User: The target is a PqqD family protein from Neptunomonas.

Target sequence: MKHYQTAIKLDDFLVAEFDYSVILHHVFSDKVLLVSSSVLSALQKLEQNVLYSVDQLTSLLNDSSDGQVDAVIKTMISEGLLK

Starting antibody Fv: VH: QVQLQESGPGLVAPSQSLSITCTVSGFSLTDYNVNWVRQPPGKGLEWLGMIHYDGRTSYNSALKSRLSISKDNSKSQVFLKMNSLHTDDTARYYCARLRNNSTHYWGQGTTVTVSS VL: DIVLTQSPASLSASVGETVTITCRASGNVNLNLAWYQQKQGKSPQLLVYYKSTLADGVPSRFSGSGSGTQYSLKINSLQPDDFGSYYCQHNGRRYTFGGGTKLEIK

Predicted complex (target, then binder):
Amino acid sequence: MKHYQTAIKLDDFLVAEFDYSVILHHVFSDKVLLVSSSVLSALQKLEQNVLYSVDQLTSLLNDSSDGQVDAVIKTMISEGLLK
Amino acid sequence: QVQLQESGPGLVAPSQSLSITCTVSGFSLTDYNVNWVRQPPGKGLEWLGMIHYDGRTSYNSALKSRLSISKDNSKSQVFLKMNSLHTDDTARYYCARLRNNSTHYWGQGTTVTVSS
Amino acid sequence: DIVLTQSPASLSASVGETVTITCRASGNVNLNLAWYQQKQGKSPQLLVYYKSTLADGVPSRFSGSGSGTQYSLKINSLQPDDFGSYYCQHNGRRYTFGGGTKLEIK
């Protein structure tokens, strides 16, 4: 069973909303990531260096969604925000 | 359960140095930043500085010349040192885990009085 | 560094009233602004982060808003438990607090 943890440390980023996208600006490297508001919301709920199963992620991120949590998790994995 | 607890000297004379220890539990200092905040009696919150999980520090610009923050990851302790104390440095001193998102944890604070 | 100027410094209001506290930043802070509540004798508690997102357990009668350099915390239908001090905070490269607003019962 695969476990995931955050691949970025959100505390290192300044955050700016642009239309329906969020810009994450790394304060030390100045690198920029573009994420959706849903992905930002998910990242906010995760602890650093904690391993989560898919079931644990689904339970933690479940927020009266109609299946959007599963899509958010898959997006985070495919974009390298979970490792 | 995440906890932070400050331990300080209580009373310190002017011109001396202040040393406060923050002992943390429920998380690793290699994973989270720890901040120092003070509050003079009846006044507002003043951010003093932060030690980053990788050991880098940031300080309040007005106080930088008098402040030093360090830590011992293996002992789960963060240290605040402030030199050249004035009576205006009388305050409750907090250590806190302040993320720029949902979950914050504060110690109960320790009062330091700077008086002759 | 960003300087935060809160107004008013103190405010008297009755239970059931709606109040607004403002925070002016010396530069654009976008989402990097938080609001804290501090009751007398207690440690500060997070109310709002990223400008307008309520922290867990915070009643929906609290709301944060703003853009550019102007930000507000609004408290609808004040309850007895809402009286205390309120601080805005910028969480950028260095953290800064506003000067605070003391909210007292009329």

Advisor: All structures and binding effects here are computed, with none measured in an experiment.

User: What does Y in place of L at VL position 31 do, numbering each chain sequentially?

Advisor: VL L31 rests against the target's V15 and E17. The swap is predicted to be neutral. Tyrosine keeps both, reaches target L40 and hydrogen-bonds to E17, but leucine stays.

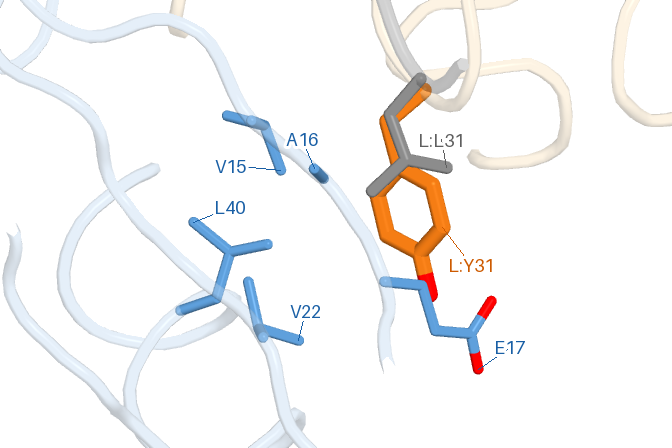
VL L to Y at position 31 near V15, E17 and L40, with the old side chain gray, the new orange and target residues blue. Here and below, any dashes link polar atoms that lie close in one sampled model; the text follows the consensus of the predictions, so the two can differ.

User: And Y to W at VL position 50?

Advisor: The tyrosine lies against target V15, L40 and Q44. Predicted binding is about the same. The larger ring adds target L10, while VH Y32 loses its hydrogen bond to target E47, perhaps offsetting that. Tyrosine stays.

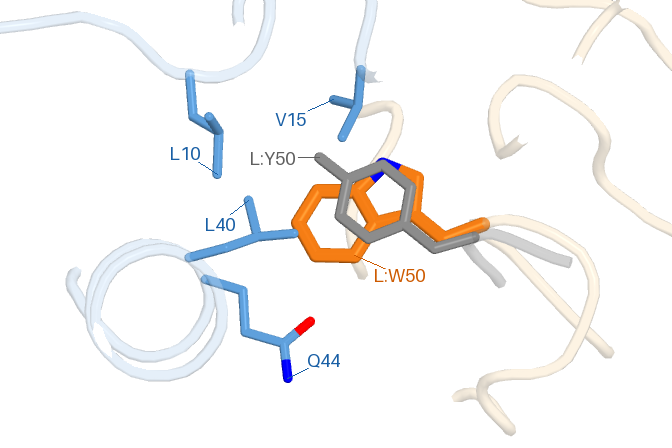
VL Y to W at position 50, with target L10, V15, L40 and Q44.

User: What about H to N at VH position 52?

Advisor: The histidine hydrogen-bonds to target D12 and touches F28. This variant is predicted to bind far better and becomes the current lead. Asparagine keeps both contacts, while VH N33 gains a bond to D12 and VH M50 meets F28. The smaller side chain may let its neighbors settle closer.

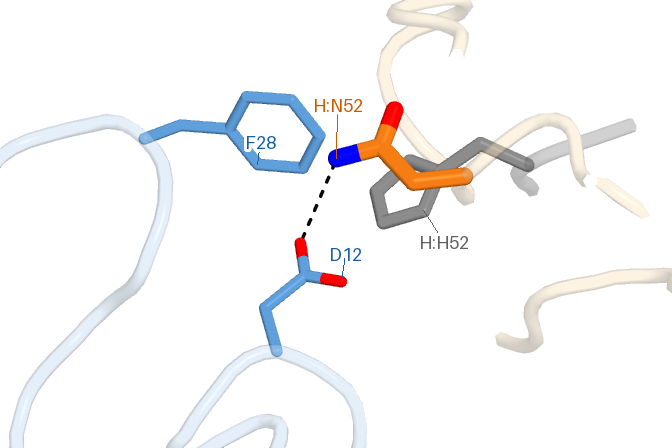
VH H to N at position 52, with target D12 and F28.

User: How does T to M at VH position 57 fare?

Advisor: The threonine only grazes target F28. The swap is predicted to destabilize the complex greatly and is dropped. Methionine makes no lasting target contact, and the contacts don't explain so large a loss.

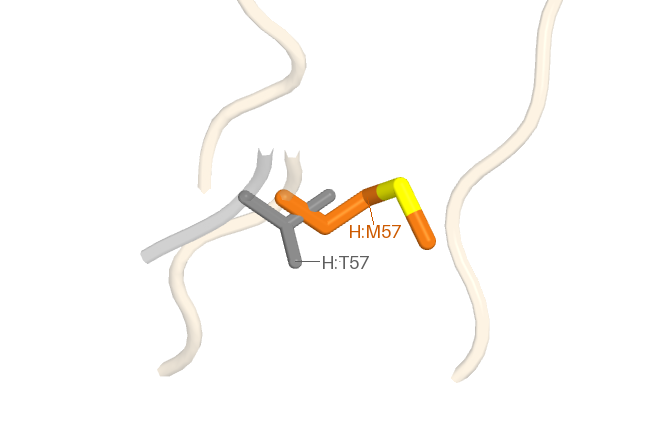
VH T to M at position 57, with no target residue close enough to draw.

User: And N to R at VH position 52?

Advisor: The asparagine bonds to target D12 and touches F28. Arginine comes out behind in the prediction, so asparagine stays. It forms a salt bridge with D12, but VH M50 and VH R56 lose F28, suggesting that its length disrupts nearby packing.

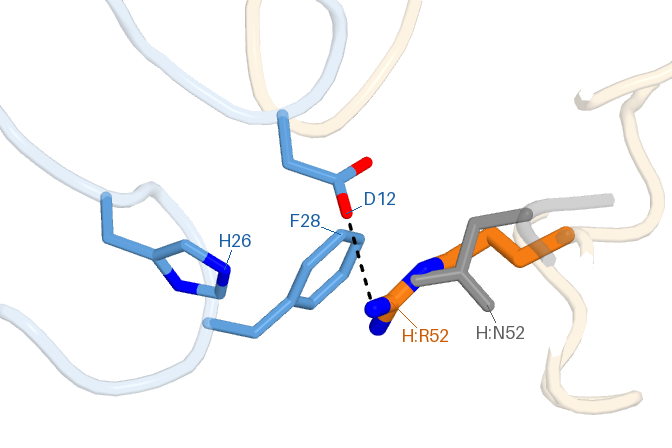
VH N to R at position 52, with target D12, H26 and F28.

User: What about R to H at VH position 99?

Advisor: In the current lead, this arginine just brushes target L10 and D11. The prediction shows no real change. Histidine sits against both and hydrogen-bonds to D11, yet is not adopted.

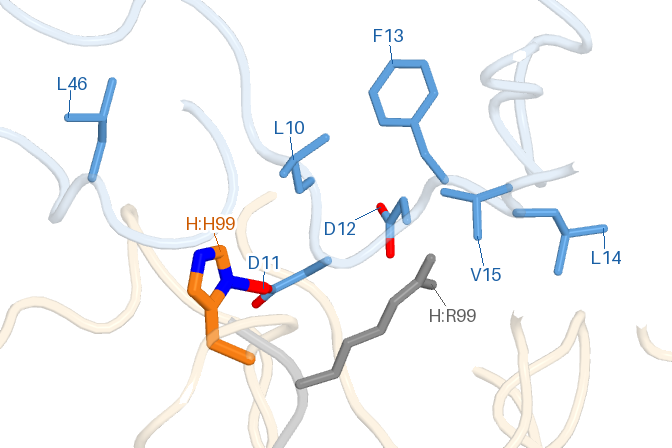
VH R to H at position 99, with target L10, D11 and their neighbors.

User: What happens with Y to Q at VL position 49?

Advisor: This framework tyrosine touches and hydrogen-bonds to target Q44. The swap is predicted to be deleterious and is set aside. Glutamine has no stable target contact, and VH contacts with target E47 and Q48 are also lost, which may be the real cost.

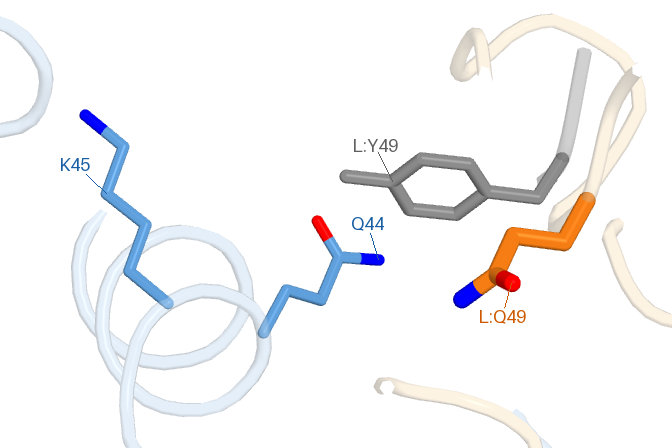
VL Y to Q at position 49, with target Q44 and K45.

User: And L to T at VH position 98?

Advisor: The leucine, in CDR-H3, has no persistent target contact. The swap is predicted to stabilize the complex and joins the current lead. Threonine hydrogen-bonds to target D11, as does the VH N100 backbone, and VH R99 gains a salt bridge with target E47. A small polar residue seems to suit this acidic spot, although VH N33 and VH N52 lose their bonds to D12.

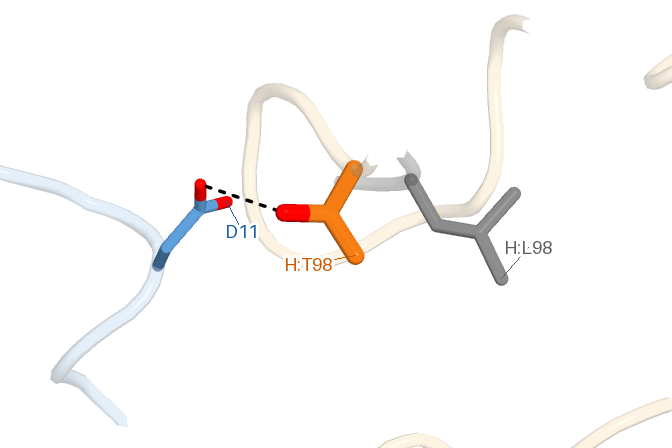
VH L to T at position 98, with target D11.

User: How about Y to N at VL position 49?

Advisor: The tyrosine still engages target Q44. The variant comes out level in the prediction, and tyrosine stays. Asparagine loses Q44, and VH T98 loses its bond to target D11, but VH N101 gains contacts with target L10 and D11, possibly compensating.

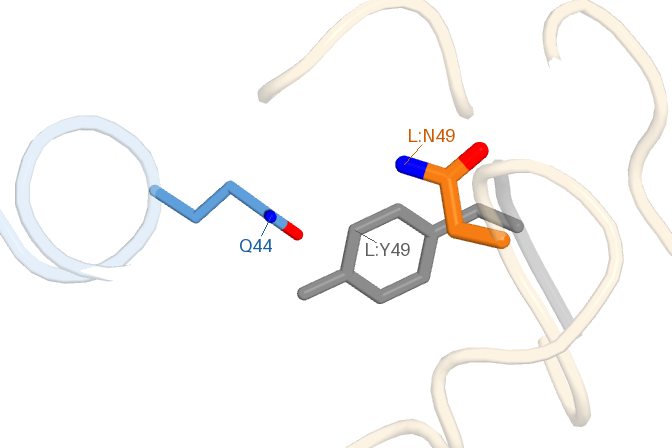
VL Y to N at position 49, with target Q44.

User: What does N to Y at VL position 30 do?

Advisor: The asparagine touches target A16 and bonds to the E17 backbone. Tyrosine comes out ahead in the prediction and enters the current lead. It retains only A16, but VL L31 gains a backbone-to-backbone hydrogen bond with target V15. Closer pairing with that strand may explain the gain.

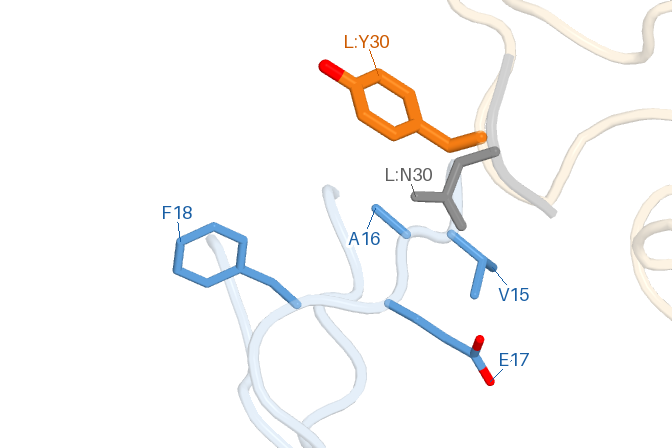
VL N to Y at position 30, with target V15, A16, E17 and F18.

User: And S to R at VH position 58?

Advisor: The serine has no regular contact with the target. The predicted effect is neutral, so serine remains, even though arginine reaches target F28 and VH N52 regains its bond to target D12.

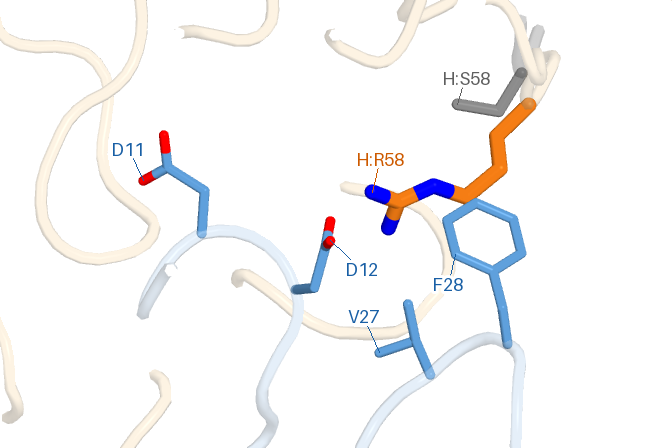
VH S to R at position 58, with target D12, V27 and F28.

User: What about Y to E at VL position 30?

Advisor: The tyrosine leans on target A16. Glutamate is predicted to bind about as well and is not taken up. It also touches A16, so the earlier gain probably doesn't depend on an aromatic ring.

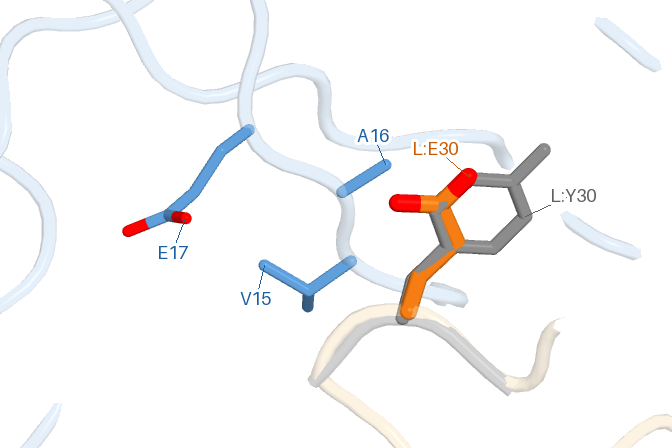
VL Y to E at position 30, with target V15, A16 and E17.

User: And T to I at VH position 98?

Advisor: The threonine hydrogen-bonds to target D11. Isoleucine is predicted to bind worse, so threonine stays. The D11 bond disappears, along with those from VH R99 to the target's Q44 and K45 backbone. Like leucine, isoleucine lacks a hydroxyl, which may help position the loop.

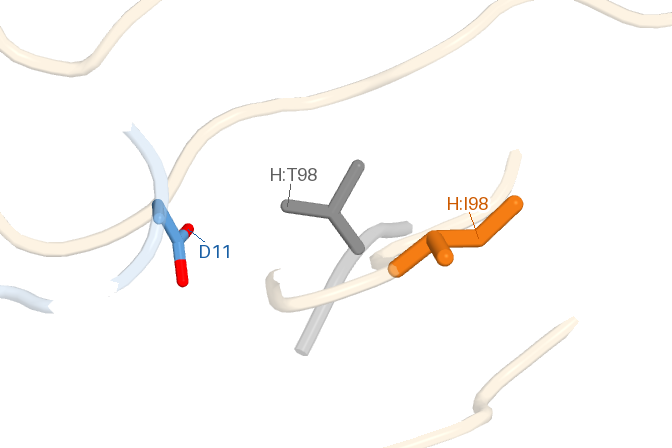
VH T to I at position 98, with target D11.

User: What does N to H at VH position 52 do now?

Advisor: Here the asparagine only lightly meets target D12 and F28. The reversal is predicted to be neutral, and asparagine stays. Histidine rests against F28. Asparagine's earlier advantage apparently depends on its surroundings, which later swaps have changed.

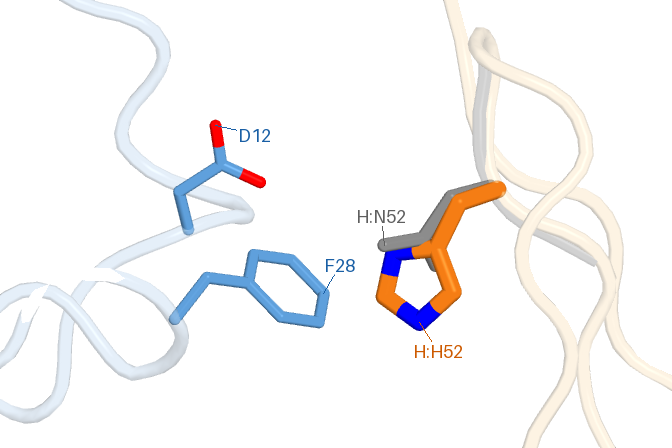
VH N to H at position 52, with target D12 and F28.

User: How does Y to T at VH position 32 fare?

Advisor: The tyrosine hydrogen-bonds to target E47 and the Q48 backbone, and lies against Q48. The swap is predicted to destabilize the complex and is discarded. Threonine merely skims target D11 and is probably too short to reach the loop holding E47 and Q48.

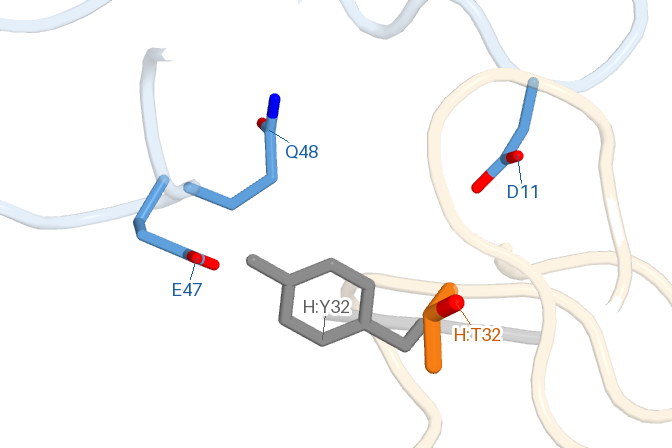
VH Y to T at position 32, with target D11, E47 and Q48.

User: And Y to W at VL position 50, on the current lead?

Advisor: The tyrosine now touches target V15 and Q44. This time tryptophan comes out behind in the prediction and is left out. It adds target L10 and L40, so the contacts don't explain the loss.

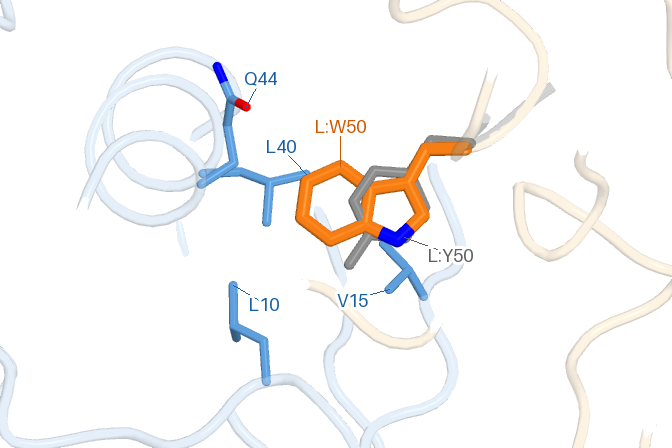
VL Y to W at position 50 on the current lead, with target L10, V15, L40 and Q44.

User: Which design is best overall?

Advisor: The current lead, predicted to bind far better than the start, with a confidently modelled interface. It carries H to N at VH position 52, L to T at VH position 98 and N to Y at VL position 30.

Final sequence: VH: QVQLQESGPGLVAPSQSLSITCTVSGFSLTDYNVNWVRQPPGKGLEWLGMINYDGRTSYNSALKSRLSISKDNSKSQVFLKMNSLHTDDTARYYCARTRNNSTHYWGQGTTVTVSS VL: DIVLTQSPASLSASVGETVTITCRASGNVYLNLAWYQQKQGKSPQLLVYYKSTLADGVPSRFSGSGSGTQYSLKINSLQPDDFGSYYCQHNGRRYTFGGGTKLEIK

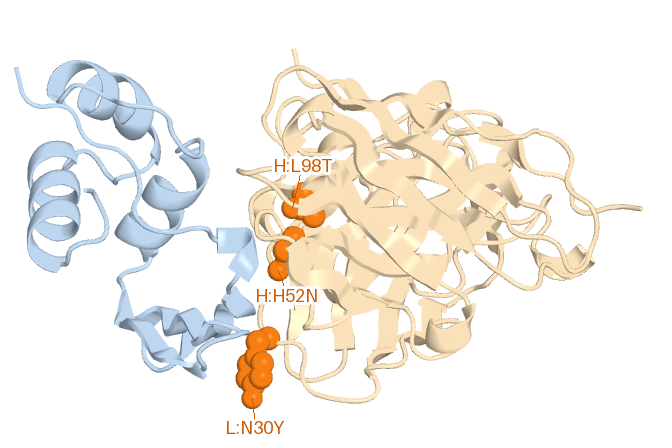
The final complex, target pale blue and binder pale orange, with changed side chains as orange spheres.

User: What does this target want from a binder?

Advisor: The predictions favor hydrogen-bonding partners for its acidic residues: small, polar VH T98 at D11, VH Y53 at D12, and VH Y32 and VH R99 at E47. Asparagine suits VH position 52, though histidine matches it in the final setting.

Along the target's L14 to E17 strand, the modelled interface uses packing and bonds to the backbone from VL L31 and VL N32, with tyrosine or glutamate at VL position 30. VL Y49 and VL Y50 meet target Q44, VH R56 covers target F28, and VL R93 pairs with target D30.

The predictions disfavor leucine or isoleucine at VH 98, arginine at VH 52, threonine at VH 32, glutamine at VL 49, tryptophan at VL 50 in the final design, and especially methionine at VH 57. Extra contacts alone often bring no predicted gain.